# A nanobody on the helical face of 4-oxalocrotonate tautomerase

The surface covered by this nanobody consisted of two helical stretches and an adjoining loop of bacterial 4-oxalocrotonate tautomerase. Leucines and small residues lay there among acidic and basic side chains.

Target sequence: MPYLNIKVSGEPSQAICEDVARTLTSLTAELLGKKPELTAVVVESVPVGRWFIGGASLASKDTSSFYLEIKITCGTNTKQQKAEYIRAIFSAMEGLLGKQDEASYIVIHEVNADAWGYQGMTQEYRFIAASNSVGGKL

Starting nanobody sequence: ELQLVESGGGLVQAGGSLTVSCAASGFTFRYSSVGWSRQAPGKERELVAYIDFQGEKDYEDTVKGRFTISRDNAKNTLYLQMNSLKPEDTAMYYCARVEKHTRRLRYWGQGTQVTVSG

Backbone model:
Amino acid sequence: MPYLNIKVSGEPSQAICEDVARTLTSLTAELLGKKPELTAVVVESVPVGRWFIGGASLASKDTSSFYLEIKITCGTNTKQQKAEYIRAIFSAMEGLLGKQDEASYIVIHEVNADAWGYQGMTQEYRFIAASNSVGGKL
Amino acid sequence: ELQLVESGGGLVQAGGSLTVSCAASGFTFRYSSVGWSRQAPGKERELVAYIDFQGEKDYEDTVKGRFTISRDNAKNTLYLQMNSLKPEDTAMYYCARVEKHTRRLRYWGQGTQVTVSG
């Protein structure tokens, strides 16, 4: 269900990338109620010389950063869930990656149910099909 | 506000046992990697035990088999059970946030003294 794309500065080890993906999957399930088996995570590394904050590279600032995008269906999570998610992710990434620049962003993209999906079906279709199957199959 | 408050230290005879605890507030404890460090007089602070938010644990070699780290996320509390204590375990014990892959300590409390008499 959700799709996550995270950029991590530097060259994190495979072990770190696996911990990042496991952590993102766990927090997305716990805090946003998304199915872990349908949560996709892509981890990308970006050289510190190609990442800029305040016009200065991370290399010149001697700091690290990450950027998380997550796509979810509109109306499936509350403002309070999203606020807790953003706080929890930042804390967890500091635990895995070390100190992160304060300008490390987490963006929650809320997508209209008819504009995305998985396995060839829109999220809107899946919502309608699930609603029609309450009390029996249609 | 972030706080880490250690307690449970004291004087214990060699071979004895003691549990120290840490009350955390300011509240990313559930999603944080945490651990115990210690500092003996005239020595550098060293990480003794570590636990991540998923329950993965690791220990400094000289305490393996004697010390057990645990966490209670409902109470925001970190524990260290210390068994078979030795005089060389005498130190100030600190609760800390830990960067998992580098073992660097971030934020720590005032500590609790553990003294092991021979």

All structures and outcomes here came from computed predictions, not from measurements of affinity. Each candidate was made from, and compared with, the baseline, meaning the best design up to that point. Residues are numbered sequentially along each chain rather than by an antibody scheme, and belong to the nanobody unless assigned to the target. CDR1, CDR2 and CDR3 are its binding loops.

## 1. R30Y and V98Y

Arg30 in CDR1 formed a salt bridge with target Glu30, while Val98 in CDR3 only grazed target Gly95. Replacing both with tyrosine was predicted to be severely damaging. No reliable binding geometry emerged, so the lost charge pair and crowding at position 98 remained only possible causes.

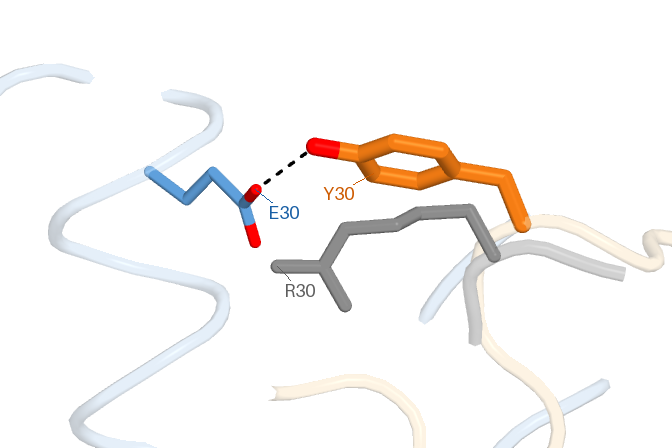
R30Y beside target Glu30, with the old side chain gray, the new one orange and the target blue. Only one of the repeated predictions is pictured each time, with dashes for its possible hydrogen bonds; the description keeps to bonds found in a majority of the models.

## 2. E99G and K100Y

In CDR3, Glu99 lay against target Leu97 and Gly98, hydrogen-bonding to the latter's backbone. Lys100 paired with target Asp19 despite the like charge of target Arg22 nearby, and shared a main-chain hydrogen bond with target Gly95.

This candidate was predicted to bind far more weakly and could not be placed with confidence. Losing the salt bridge, or loosening the loop with glycine, may have been responsible.

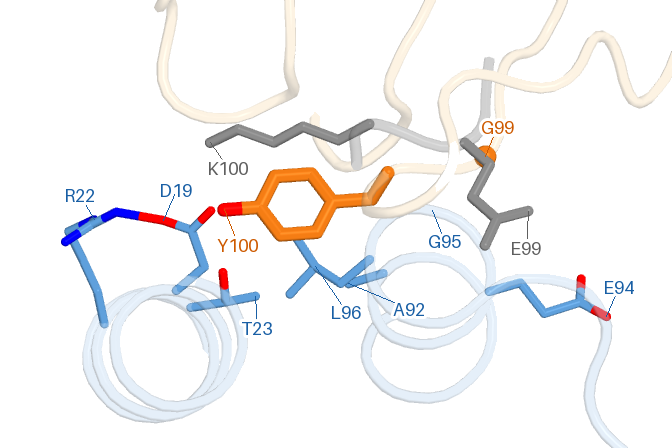
K100Y and E99G laid onto the earlier pose, near target Asp19, Arg22 and Gly95.

## 3. Q54F and R106L

Gln54 in CDR2 touched target Arg22 and hydrogen-bonded to target Ser26. Arg106 in CDR3 formed a salt bridge with target Glu94 and rested against target Lys99. The substitutions were predicted to be strongly advantageous, and both entered the baseline.

Phe54 covered target Arg22, Thr23 and Ser26, and Leu106 met target Gly98. Phe27 also reached target Arg87, and Arg97 bonded to the backbone of target Ser91, although Glu99 lost its hydrogen bond. Burying nonpolar surface plausibly outweighed the polar bonds given up, but neither substitution could be credited alone.

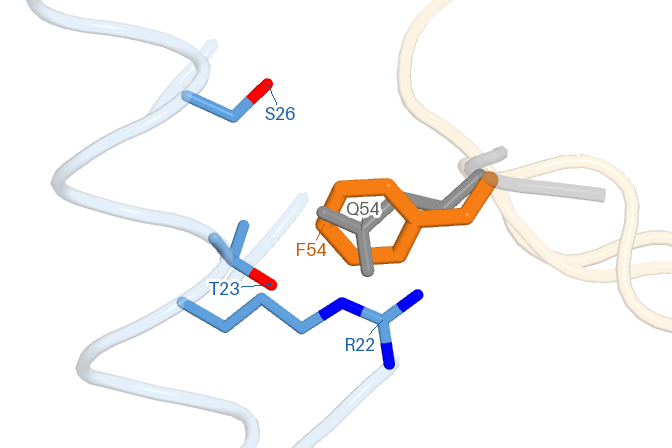
Q54F with target Arg22, Thr23 and Ser26.

## 4. F27Y and E99K

Phe27 in CDR1 leaned on target Arg87, and Glu99 on target Gly98. The candidate was predicted to bind more weakly and was set aside. Tyr27 kept the same partner, while Lys99 added contact with target Leu97 and a hydrogen bond to its backbone. These contacts did not explain the decline, though the charge reversal might have.

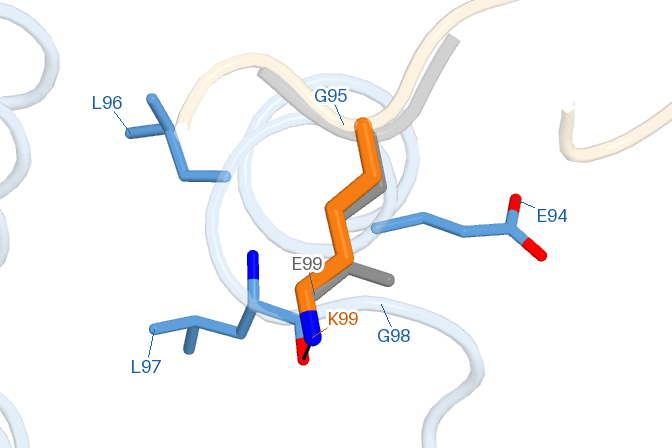
E99K beside the target segment from Glu94 to Gly98.

## 5. E99R and L106F

Glu99 and Leu106 both touched target Gly98. Their replacement was predicted to be damaging, leaving the baseline unchanged.

Arg99 bonded to the backbone of target Leu97, and Phe106 spread over target Glu94, Gly95 and Lys99. In CDR1, Phe27 left target Arg87, and Thr28 traded packing against target Ser91 for a main-chain hydrogen bond. Positive charge at position 99 was again suspect, although the larger ring could also have shifted the nanobody.

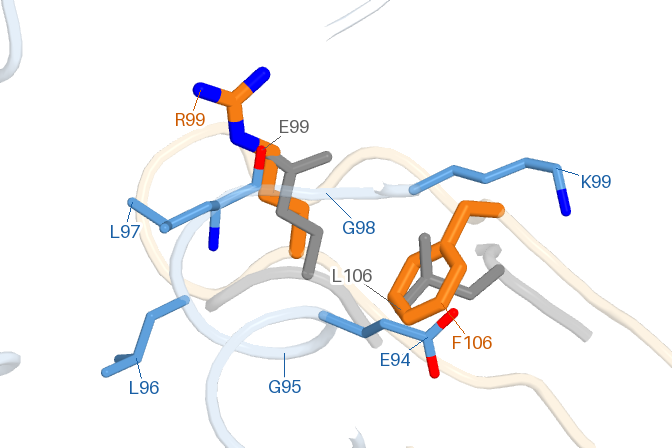
E99R and L106F along target residues Glu94 to Lys99.

## 6. F53L and H101W

Phe53 in CDR2 sat on target Thr23 and Leu27. His101 in CDR3 touched target Ala15 and Ile16 and hydrogen-bonded to target Asp19. This candidate was predicted to bind more tightly and became the baseline.

Leu53 retained only target Leu27, whereas Trp101 preserved the histidine's interactions and also pressed against target Asp19. An indole offers a broader surface while still donating a hydrogen bond, which may explain the gain, though its effect was not isolated.

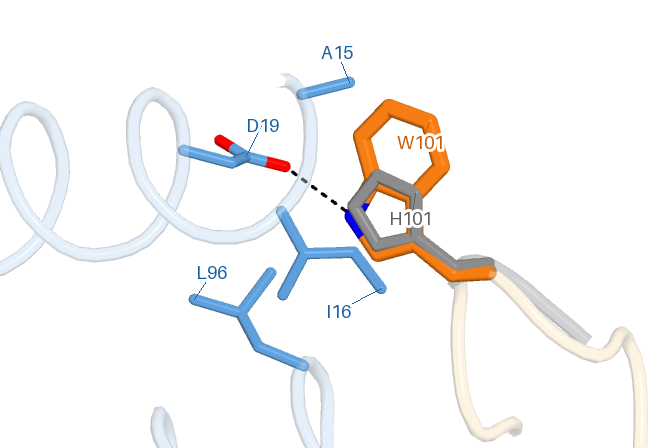
H101W among target Ala15, Ile16, Asp19 and Leu96.

## 7. S32G and K100R

Ser32 in CDR1 hydrogen-bonded to target Ser91, and Lys100 engaged target Asp19 and Gly95. Much weaker binding was predicted for the substituted pair, which was not kept.

Gly32 had no stable partner. Arg100 maintained the lysine's bonds and touched target Leu96, but lay near the positive target Arg22. Glu99 regained its hydrogen bond, yet Arg97 lost a salt bridge with target Glu94, and Leu106 left target Gly98. The missing hydroxyl, a looser CDR1 and charge repulsion could each have contributed.

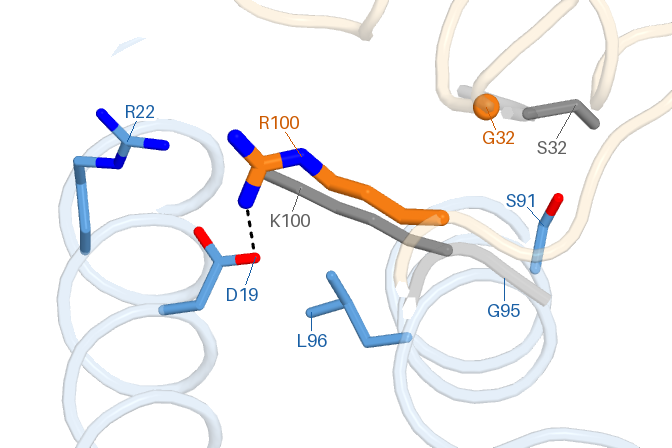
K100R and S32G with target Asp19, Arg22, Ser91, Gly95 and Leu96.

## 8. Y31N and L53N

Tyr31 in CDR1 nestled against target Leu27, Leu31 and Ala88 and hydrogen-bonded to target Glu30. Leu53 shared target Leu27 with it. Two asparagines here were predicted to be severely damaging.

Asn31 reached only target Leu27, Asn53 made no lasting contact, and Phe27, Thr28 and Ser32 lost interactions with target Arg87 or Ser91. Short polar amides were probably poor covers for this hydrophobic patch.

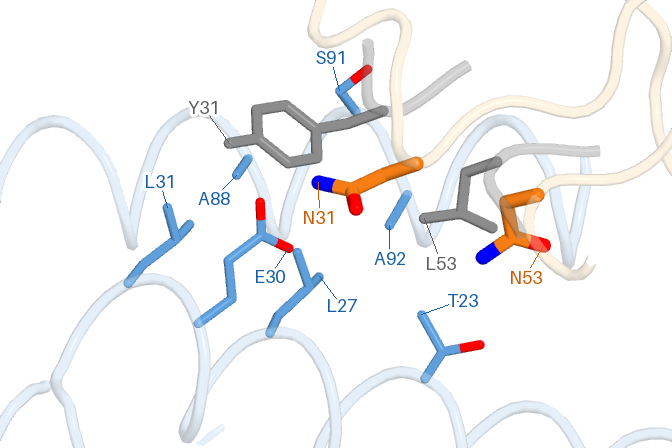
Y31N and L53N facing target Leu27, Glu30, Leu31 and Ala88.

## 9. Y31T and L53I

The same Tyr31 and Leu53, converging on target Leu27, were replaced by β-branched residues. The result was predicted to bind more weakly, and the baseline stood.

Thr31 touched target Leu27, Ala88 and Ala92 and bonded to target Ser91, which Ser32 released. Ile53 moved to target Thr23. Threonine's failure to reach target Glu30 and Leu31 suggested that the length of tyrosine mattered.

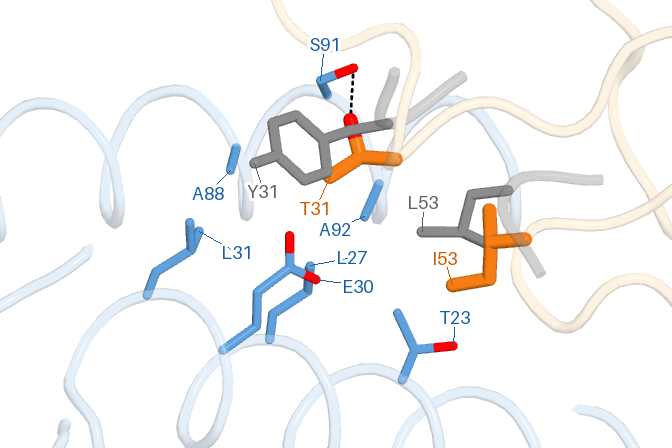
Y31T and L53I with target Thr23, Leu27, Ala88, Ser91 and Ala92.

## 10. F27Y and E99Y

In this baseline, Phe27 contacted target Glu84 and Arg87, and Glu99 contacted target Leu97 and Gly98. The two tyrosines were predicted to be tolerated, with essentially no change, and were not carried forward.

Tyr27 held target Arg87, while Tyr99 lay along target Glu94, Gly98 and Lys99. New CDR3 contacts with target Leu96 may have offset losses at Ser32 and Leu106. Since candidate 4 also carried F27Y, its decline more probably arose from the lysine, although the baselines differed.

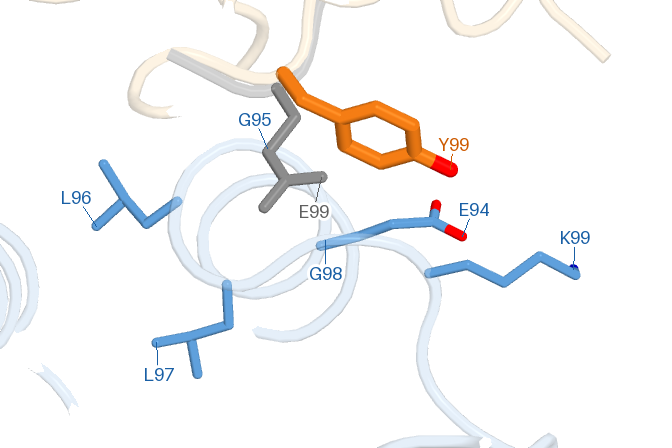
E99Y alongside target residues Glu94 to Lys99.

## 11. R30N and W101I

Arg30 paired with target Glu30, while Trp101 covered target Ala15, Ile16 and Asp19 and bonded to the aspartate. The candidate was predicted to bind far more weakly, and its position on the target was uncertain. Asparagine lacks a charge and isoleucine a side-chain hydrogen-bond donor, so two separate anchors were probably removed together.

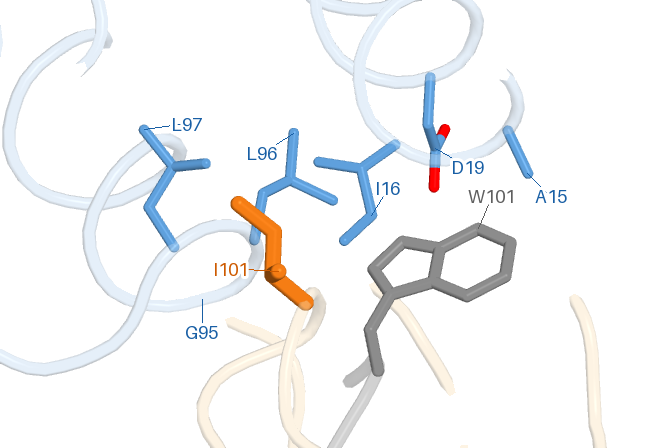
W101I superimposed on the earlier pose, near target Ala15, Ile16 and Asp19.

## 12. T28S and E99K

Thr28 rested on target Ser91, and Glu99 on target Leu97 and Gly98. These substitutions were predicted to be damaging.

Ser28 bonded through its backbone to target Ser91 and Lys99 kept the glutamate's neighbors, but Phe27 lost target Arg87. A basic residue at position 99 had now accompanied three declines, always alongside another substitution. Repulsion from target Lys99 was conceivable, but the contacts did not show it.

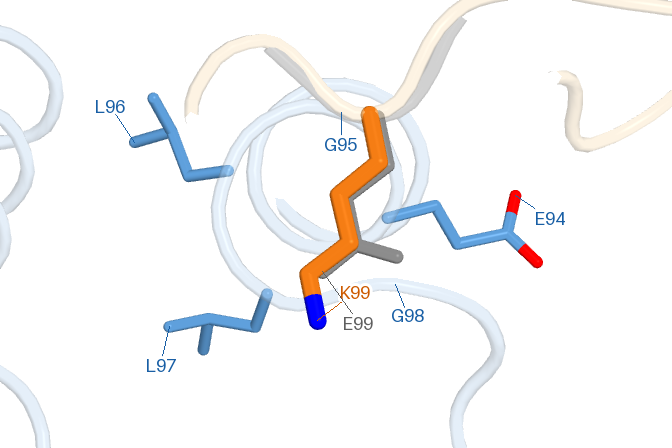
E99K near target Leu97 and Gly98.

## 13. F27L and R30E

Phe27 lay against target Glu84 and Arg87, and Arg30 complemented the charge of target Glu30. Changing both was predicted to be highly damaging.

The new glutamate found no steady partner, and Leu27 met target Arg22 on the other helix, suggesting a displaced nanobody. Ser32, Phe54 and Arg97 each lost an interaction. Setting acid against acid was a likely cause, perhaps compounded by removal of the ring.

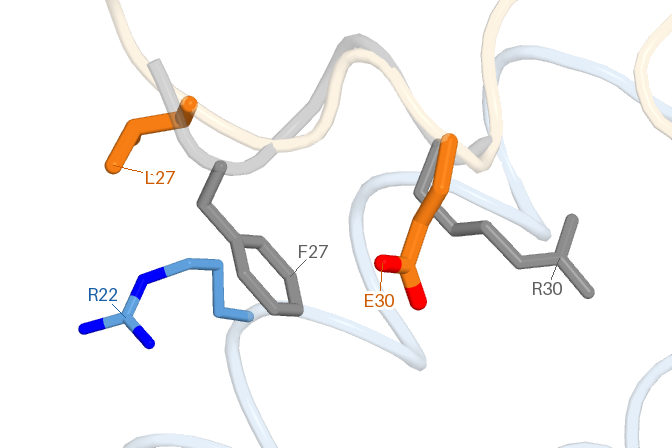
F27L and R30E with target Arg22, the old binder laid onto the new pose.

## 14. S33V and L53I

Ser33 in CDR1 scarcely reached target Gly95, and Leu53 contacted target Leu27. This candidate was predicted to bind much more tightly and became the baseline.

Val33 settled onto target Gly95, whereas Ile53 merely brushed target Thr23 and Leu27. The Tyr31 backbone gained hydrogen bonds to target Ser91 and Ala92, and Asp52 formed a salt bridge with target Arg22. Valine plausibly filled the space above the glycine and seated CDR1 better. L53I had also appeared in the unfavorable candidate 9, which pointed toward valine without proving its role.

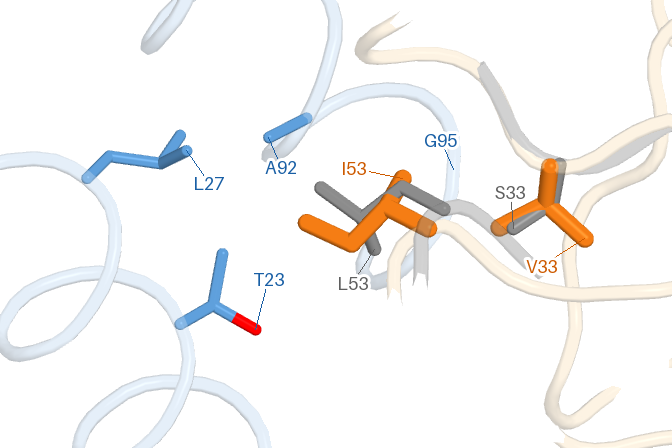
L53I and S33V with target Thr23, Leu27, Ala92 and Gly95.

## 15. Y31N and E99F

Tyr31 now engaged target Leu27, Glu30, Leu31 and Ala88, besides making its two backbone bonds. Glu99 remained on target Leu97 and Gly98. The pair of substitutions was predicted to be severely damaging and gave no dependable complex. Y31N had accompanied a large loss before, whereas an aromatic residue at position 99 had been tolerated, so removing Tyr31 was the likelier cause.

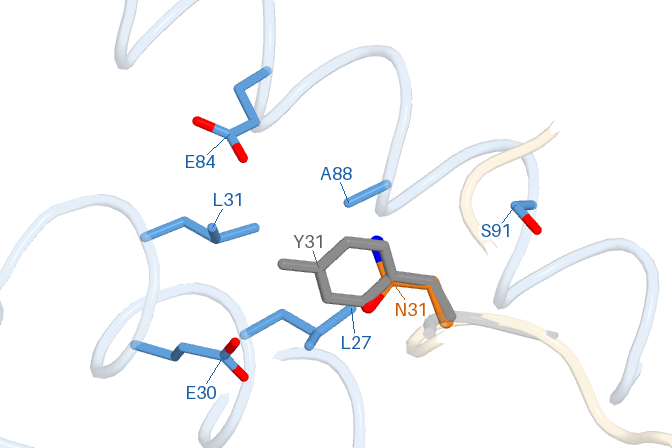
Y31N laid onto the earlier pose, among target Leu27, Glu30, Leu31 and Ala88.

## The resulting design and the target's preferences

Candidate 14 was the best overall and was predicted to bind far more tightly than the starting nanobody. It carried S33V, F53I, Q54F, H101W and R106L, and its interface was modelled with confidence.

Final nanobody sequence: ELQLVESGGGLVQAGGSLTVSCAASGFTFRYSVVGWSRQAPGKERELVAYIDIFGEKDYEDTVKGRFTISRDNAKNTLYLQMNSLKPEDTAMYYCARVEKWTRRLLYWGQGTQVTVSG

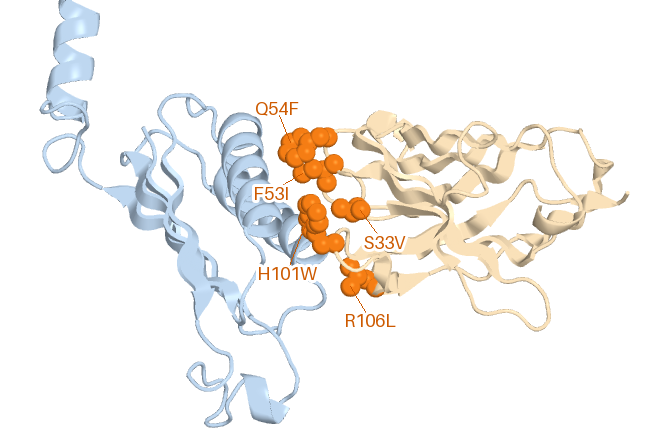
The final complex, with the target pale blue, the nanobody pale orange and side chains differing from the start as orange spheres.

The predictions favored aromatic residues spread over the helices: Tyr31 on the patch around target Leu27, Phe54 across target Arg22 to Ser26, Trp101 beside target Ile16 and Asp19, and a ring at position 27 against target Arg87. They favored aliphatic residues elsewhere, with valine at 33 over target Gly95, leucine at 106 by target Gly98, and leucine or isoleucine at 53. Because substitutions came in pairs, these individual preferences remained inferences.

The favored polar framework matched Arg30, Arg97 and Lys100 to target Glu30, Glu94 and Asp19, respectively, with Asp52 and Glu56 opposite target Arg22 and the Ser32 hydroxyl at target Ser91. The predictions argued against removing or reversing the charge at 30, shortening Tyr31, placing glycine at 32, replacing Lys100, or putting a basic side chain at 99, even where it added contacts.